Minibinder substitutions against a Pleosporomycetidae stress-response A/B barrel domain-containing protein

Target sequence: MASPVVRLTLFKIPDPQDIDYLVAKFSTIQTDAVKVPAKPYIFAASTSKLHEEPRNQGYTVVARIIFHSMADMEYYDKECPAHAAIKEAGKGKATEPPLIVSMDANPAEAKRMMAMLKETYGDDGEGGKV

Starting binder sequence: MQSEAERKRDIIEVFRLLLRAYDGLSSDPEAAYLESMAEGFLGYLAQMKAKGEPIEDDFVETAEILYRVYVRLSGRPDPRMERILRRLRAR

This is the structural model for those sequences.
């Protein structure tokens, strides 16, 4: 039985234009990341620039990705062409390698994805739409 | 009225059926995305069952949404999934 995993990747990117560029490149990772032949495997993804904070140690961008399993996170690192394209797009922009941490996902995190599906597909509320 | 154990069995079963049903449509990119979503929700349900946590109504709503989209994409209603969803809704 696979256990969902959350991955955070934090980048030290000082140039605001490079920050916006990387955030934009990550914005489609959930659909772009596929296993052969073309199966999406990322449960959820969001990437944000970070607020100014004296204690954030120079980190400026966070990418947050939820995988179905550790095996899928390993595929993301080693095999995923969409991730390789993001690494290429970010090359030379960060002042040092990213900080990468991961942890077990908790069930509360599924709530956002349920709300998104309801927003996108919830035709039970059809009387309220034009 | 369903017991909590019956509800857990029913919601896990309908997500398993949805996952298999969407897998049958996986050449459609939208269906492949929704298959990945169903797989993720089933993983959370298994974790919650292992911890003894109650199943919240938002999982039932989510299953209903995924079922309606499946029927629109496939054109094939599934009487077994409909029966399970009726039990989850009914008193």
């Amino acid at each position: 039985m696979a256990s969902p995993v959350v991955r955070l990747t934090l980048f030290k990117i000082p140039d605001p234009q490079d920050i916006d560029y990387l955030v934009a490149k990550f914005s489609t990772i959930q659909t772009d990341a596929v296993k052969v032949p073309a199966k999406p495997y990322i449960f959820a993804a969001s990437t944000s620039k970070l607020h100014e904070e004296p204690r954030n140690q120079g980190y400026t961008v966070v990418a947050r990705i939820i995988f179905h399993s550790m095996a899928d996170m390993e595929y993301y690192d080693k095999e995923c062409p969409a991730h390789a394209a993001i690494k290429e797009a970010g090359k030379g922009k960060a002042t040092e390698p990213p900080l990468i941490v991961s942890m077990d996902a908790n069930p509360a995190e599924a709530k956002r994805m349920m709300a998104m599906l309801k927003e996108t597909y919830g035709d039970d509320g059809e009387g309220g739409k034009v | 009225m369903q017991s909590e154990a019956e509800r857990k069995r029913d919601i896990i079963e309908v997500f398993r059926l949805l996952l298999r049903a969407y897998d049958g449509l996986s050449s459609d990119p939208e269906a492949a995305y929704l298959e990945s979503m169903a797989e993720g929700f089933l993983g959370y349900l298994a974790q919650m069952k292992a911890k003894g946590e109650p199943i919240e109504d938002d999982f039932v709503e989510t299953a209903e949404i995924l079922y309606r989209v499946y029927v629109r994409l496939s054109g094939r209603p599934d009487p077994r999934m409909e029966r399970i969803l009726r039990r989850l809704r009914a008193r």

The site on the target combined a hydrophobic helical face (Ala110, Met113, Met114, Leu117, Tyr121) with the strand residue Phe43 and loops bearing Pro4, Pro40, His68 and Ala105. Target Lys39, Lys111 and Lys118 supplied positive charges. The 91-residue binder met this surface mainly through its second and third helices. All structures and binding outcomes here were predicted, with no affinity measurements behind them.

Each mutant was built on and compared with the reference, meaning the best design up to that point. All substitutions were in the binder.

Mutant 1. Val69Thr left computed binding about the same, and the starting design remained the reference. Both residues packed against target Tyr121 from helix 3. Threonine is close to valine in shape, which probably let it preserve the contact despite its hydroxyl.

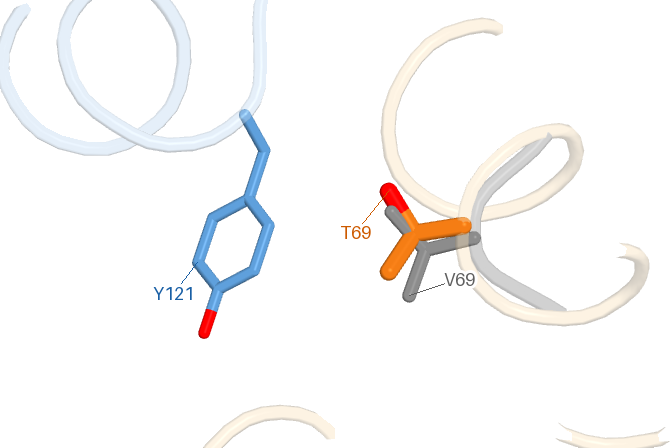
Val69Thr beside target Tyr121, with the old side chain gray, the new one orange and target residues blue. Only one of the repeated predictions is pictured each time, with dashes for its possible hydrogen bonds; the description keeps to bonds found in a majority of the models.

Mutant 2. Met37Ile with Glu56Asp ranked higher and became the reference. Ile37 in helix 2 covered target Phe43, Met113 and Leu117 as methionine had, and the shorter Asp56 kept the loop's salt bridge to target Lys111. These unchanged contacts did not explain the gain, and neither substitution could be credited alone.

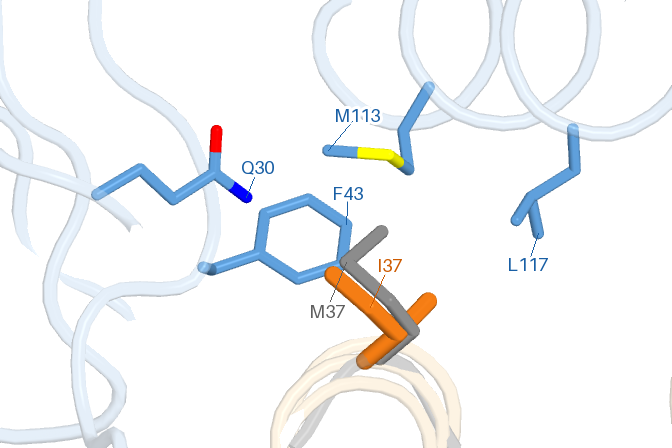
Met37Ile with target Gln30, Phe43, Met113 and Leu117.

Mutant 3. Asp58Met was disfavored by the calculation and was dropped. Methionine still lay against target Met114 but could not form the aspartate's salt bridge to target Lys111. Losing that charge pair with nothing in return was the likely cost.

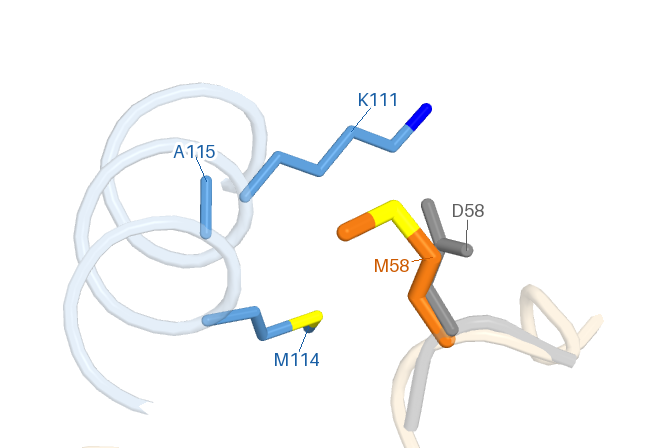
Asp58Met with target Lys111, Met114 and Ala115.

Mutant 4. With Ile37His and Tyr44Ile, computed binding went down. His37 kept the same hydrophobic neighbors, although it was more polar. Ile44 retained target Pro4 and Ala110 but lost Phe43 and the Ala105 to Pro107 stretch. Binder Gln47 also lost its hydrogen bond to the target Ala105 backbone, and Asp58 left target Met114. Either substitution could have been responsible.

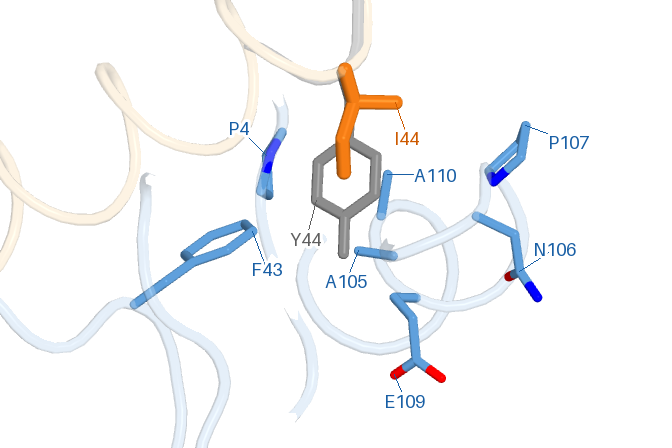
Tyr44Ile with target Pro4, Phe43, Ala105, Asn106, Pro107 and Ala110.

Mutant 5. Ser36Glu ranked far lower. Serine in helix 2 had packed on target Pro40 and hydrogen-bonded to His68 and the Ile42 backbone. Glutamate kept most of this and added packing on target Tyr41 and Ile42, but lost the backbone hydrogen bond to His68. A negative charge may have been hard to accommodate so close to the target's backbone.

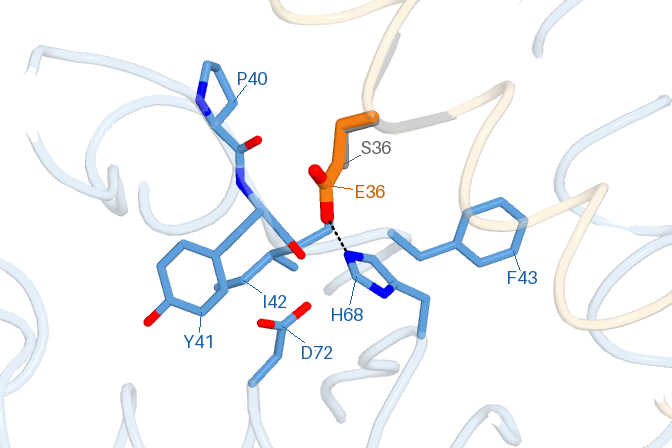
Ser36Glu with target Pro40, Tyr41, Ile42, His68 and Asp72.

Mutant 6. Tyr44Met made little difference to the ranking and was not kept. Methionine held on to target Pro4, Phe43 and Ala110 while giving up Ala105, Asn106 and Pro107, and binder Thr62 slipped off target Met114. Unlike isoleucine, it still reached target Phe43, suggesting that hydrophobic reach mattered more here than a ring.

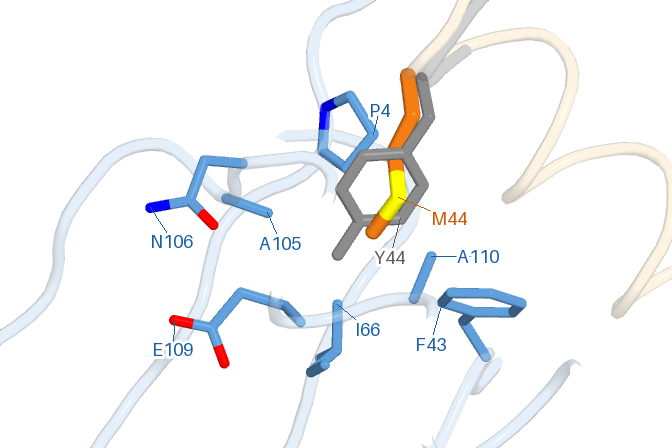
Tyr44Met with target Pro4, Phe43, Ala105, Asn106 and Ala110.

Mutant 7. The calculation strongly disfavored Phe41Tyr with Asp56Tyr. No reliable bound structure emerged. In the reference, Phe41 sat among target Phe43, Ala110, Met113, Met114 and Leu117, where an added hydroxyl would plausibly be unwelcome. Tyr56 also removed a charge that had paired with target Lys111, so the cause remained uncertain.

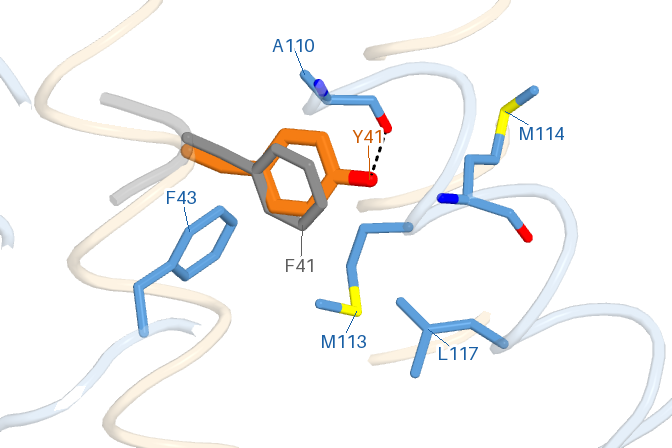
Phe41Tyr with target Phe43, Ala110, Met113, Met114 and Leu117.

Mutant 8. Computed binding fell with Leu34Ile. The residue still touched target Tyr121, but binder Ser36 lost a hydrogen bond to target His68, Ile37 left target Phe43, and Asp58 left target Met114. Branching next to the backbone may have shifted how helix 2 rested on the site.

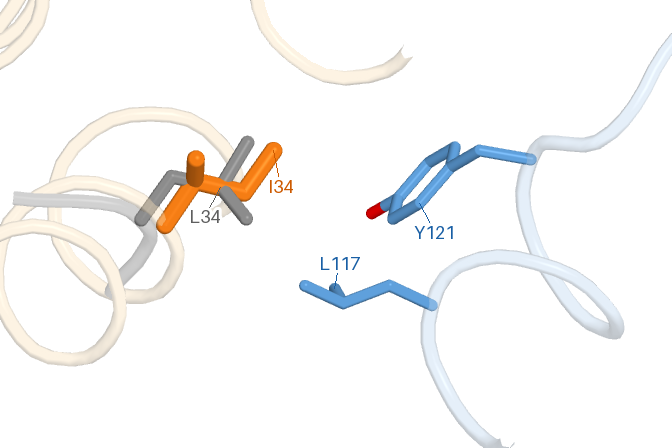
Leu34Ile with target Leu117 and Tyr121.

Mutant 9. Phe59Tyr ranked level with the reference, which stayed in place. Either ring packed against target Met114 from helix 3, so this position apparently had room for a hydroxyl but no use for it.

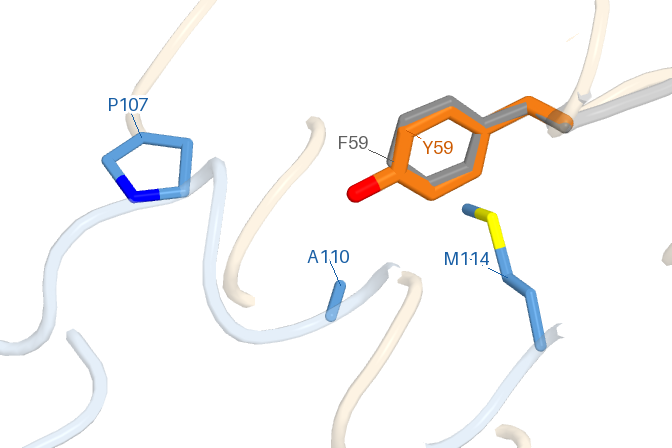
Phe59Tyr with target Pro107, Ala110 and Met114.

Mutant 10. Phe41Leu ranked lower. Leucine reached target Phe43, Ala110 and Met114 but no longer Met113 or Leu117, and binder Gln47 lost its hydrogen bond to the target Ala105 backbone. This single substitution suggested that the patch needed the breadth of a phenyl ring as well as its hydrophobicity.

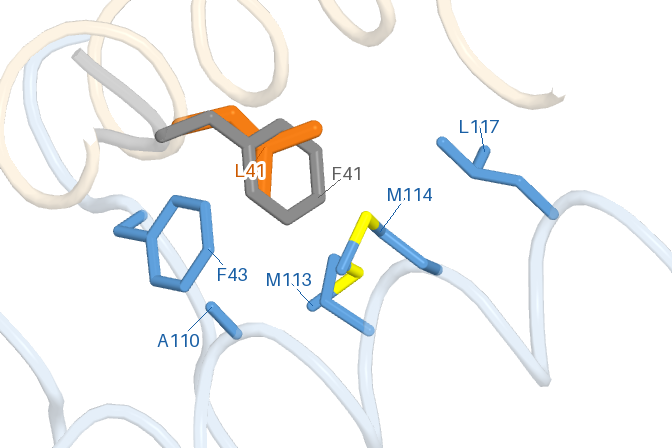
Phe41Leu with target Phe43, Ala110, Met113, Met114 and Leu117.

Mutant 11. Leu34Lys sent computed binding down. Lysine packed on target Tyr121 and hydrogen-bonded to it, and binder Tyr33 gained a hydrogen bond to target Gln30. However, binder Glu30 stopped packing on target Tyr121, and Ile37 left target Phe43. As with isoleucine, replacing the leucine seemed to disturb its neighbors, and the new polar bonds did not compensate.

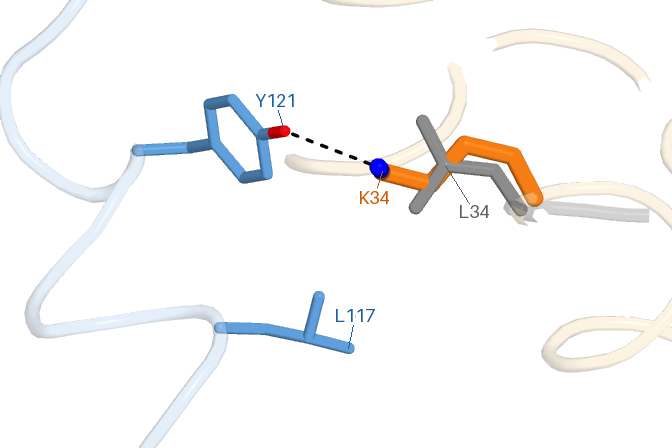
Leu34Lys with target Leu117 and Tyr121.

Mutant 12. Phe41Asn combined with Leu66Pro ranked far lower. The complex could not be modelled with confidence. Asparagine replaced the central ring with a small polar group, while proline, at a position that had only grazed target Leu117, could have broken helix 3. Either might have sufficed.

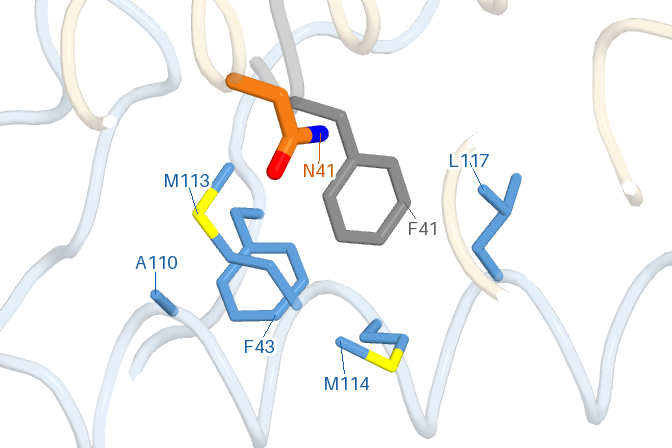
Phe41Asn with target Phe43, Ala110, Met113, Met114 and Leu117.

Mutant 13. Met48Thr was disfavored by the calculation. Methionine had extended from helix 2 to target Pro107, whereas threonine, probably too short, made no lasting contact with the target. Binder Ser36 also lost a hydrogen bond to target His68.

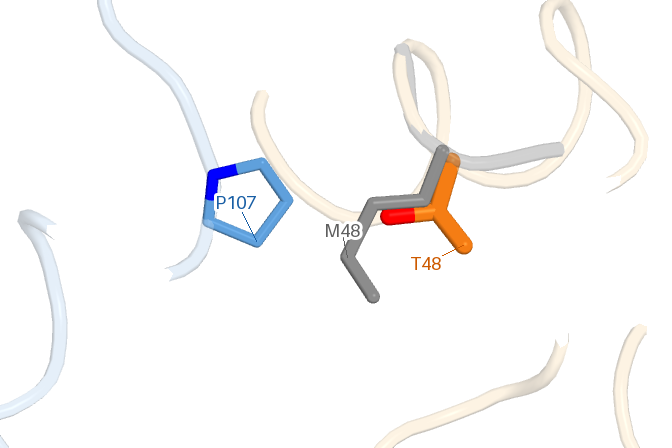
Met48Thr beside target Pro107.

Mutant 14. Computed binding held roughly steady with Ser36Gln and Asp58Tyr, and neither was carried forward. Neutral Gln36 preserved the serine's hydrogen bonds, hinting that charge rather than size had troubled Glu36. Tyr58 traded its salt bridge for packing on target Ala110 and Lys111 and a hydrogen bond to the target Pro107 backbone. Helix 3 gained further packing, but binder Phe41, Gln47 and Asp56 lost their links to target Leu117, Ala105 and Lys111, respectively. Gains and losses may have cancelled.

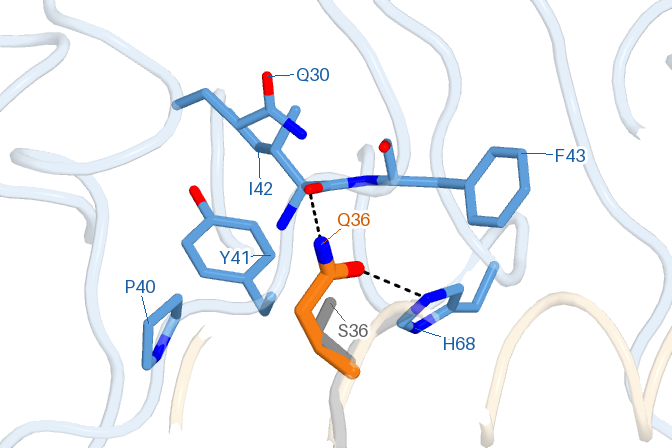
Ser36Gln with target Gln30, Pro40, Tyr41, Ile42, Phe43 and His68.

Mutant 15. Phe41Met with Phe59Val drove computed binding sharply down. Met41 touched only target Met113 and Met114, while Val59 stayed on Met114. Binder Tyr44 came off target Pro4 and Phe43, and Ser36 lost a hydrogen bond to target His68. New contacts from binder Ile65 and Leu66 to target Leu117 evidently did not offset this, though the cost of each ring was not separated.

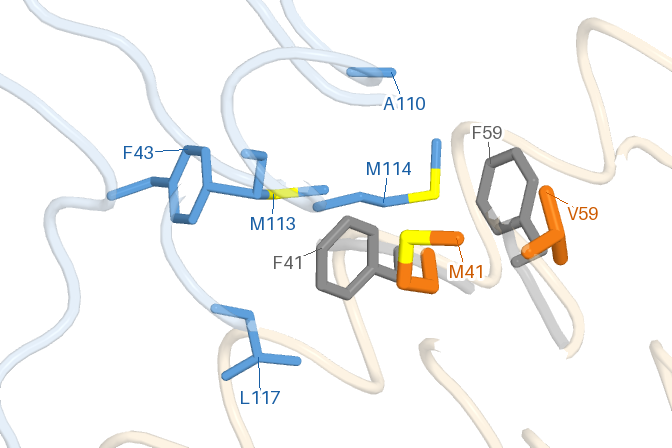
Phe41Met and Phe59Val with target Phe43, Ala110, Met113, Met114 and Leu117.

Mutant 16. Gly40Asp with Met48Phe was heavily disfavored by the calculation. No dependable binding arrangement was found. Gly40 had lightly brushed target Pro4, Phe43 and His68, perhaps leaving no space for a charged side chain. A rigid ring at position 48 might also have fitted poorly against target Pro107.

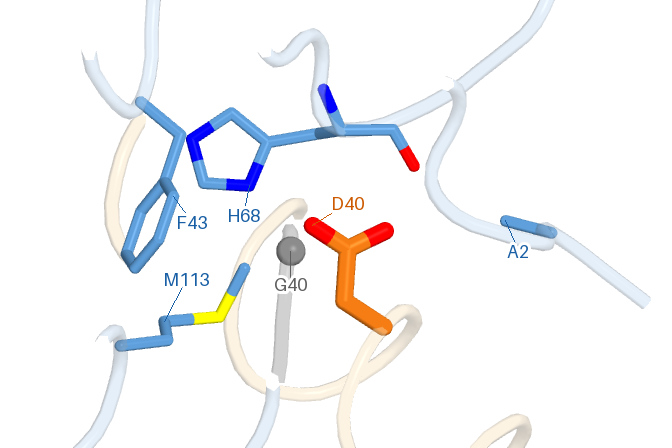
Gly40Asp with target Ala2, Phe43, His68 and Met113.

Mutant 17. Computed binding went up with Tyr33Leu, which joined the reference. Leucine packed on target Gln30 just as tyrosine had, and binder Ile37 lost touch with target Phe43. The contacts did not account for the gain, although leucine's strong preference for helices may have helped.

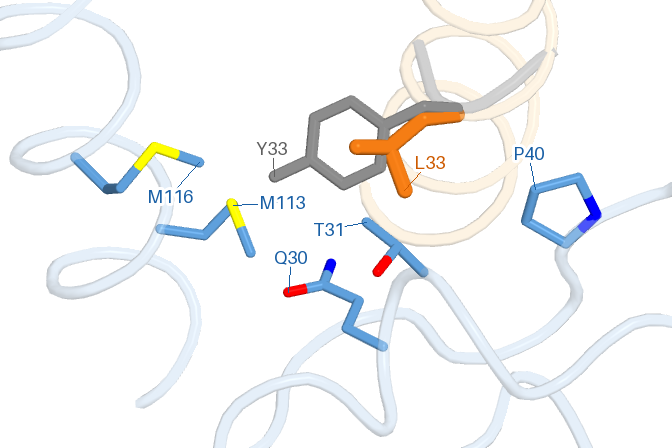
Tyr33Leu with target Gln30, Thr31, Pro40, Met113 and Met116.

Mutant 18. Glu30Arg with Leu33Ile ranked lower. Binder Glu30 had both packed on and hydrogen-bonded to target Tyr121, but arginine found no stable partner on the target. Ile33 moved from target Gln30 to Thr31 and Pro40, and binder Tyr44 picked up target Glu109. Weaker engagement of Tyr121 was a plausible cause, but it was not tested separately.

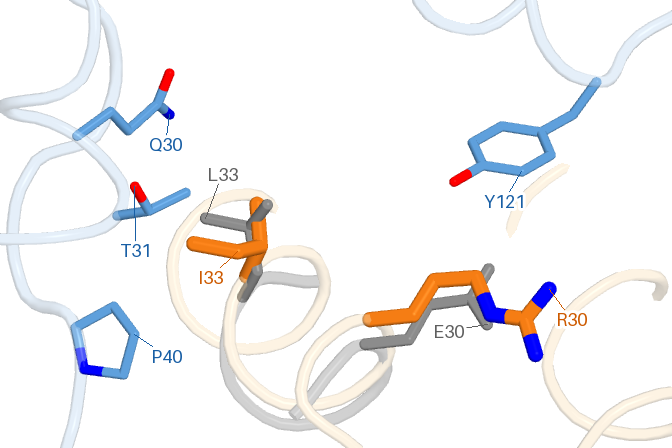
Leu33Ile and Glu30Arg with target Gln30, Thr31, Pro40 and Tyr121.

Mutant 19. Tyr44Phe was favored by the calculation and became the reference. Phenylalanine retained the tyrosine's packing on target Pro4, Phe43, Ala105, Asn106, Pro107 and Ala110. The hydroxyl had made no hydrogen bond to the target, so removing it may have avoided burying an unpaired polar group.

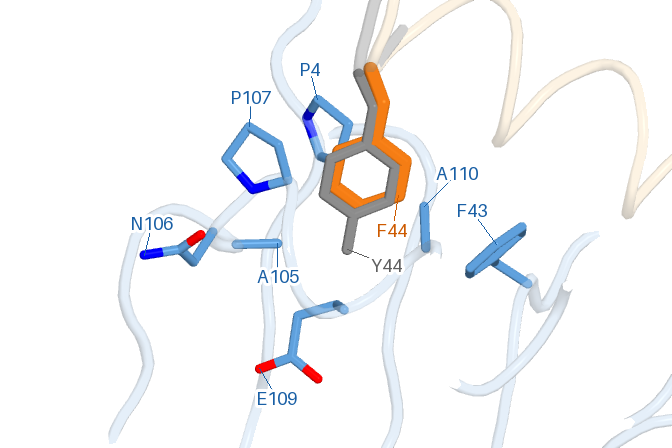
Tyr44Phe with target Pro4, Phe43, Ala105, Asn106, Pro107 and Ala110.

The best design overall carried Tyr33Leu, Met37Ile, Tyr44Phe and Glu56Asp. It ranked far higher than the starting binder, and its interface was predicted with confidence.

Final binder sequence: MQSEAERKRDIIEVFRLLLRAYDGLSSDPEAALLESIAEGFLGFLAQMKAKGEPIDDDFVETAEILYRVYVRLSGRPDPRMERILRRLRAR

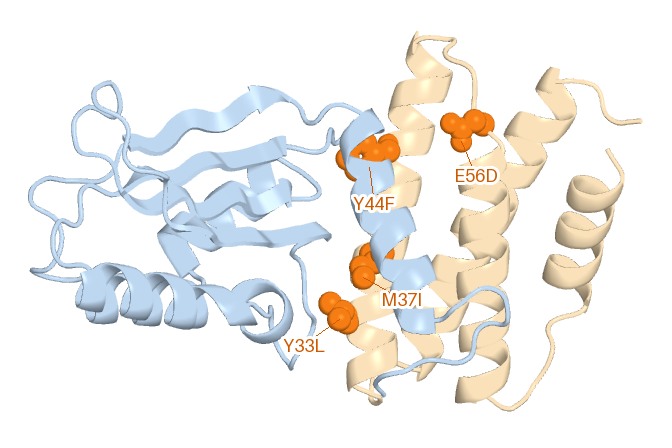
The final complex, with the target pale blue, the binder pale orange and side chains that differ from the start as orange spheres.

Overall, the predictions favored a hydrophobic center on binder helix 2. Phe41 spanned the patch from target Phe43 to Leu117, and every mutant that replaced it ranked lower. Position 44 did best with phenylalanine and tolerated methionine. Leucine was preferred at 33 and 34, the long Met48 reached target Pro107, and Ile37 was retained against target Met113.

Around that center, the predictions favored a neutral hydrogen-bonding residue at binder position 36, facing target Ile42 and His68, and acidic residues at 56 and 58, facing target Lys111. Binder Glu30 and Gly40 were best left in place, although both were changed only in pairs. Positions 59 and 69 accepted a hydroxyl. The changes to avoid, by the calculation, were smaller or more polar residues at 41, a negative charge at 36, branching or charge at 34, a short side chain at 48, and giving up the salt bridge at 58 without new contacts in exchange.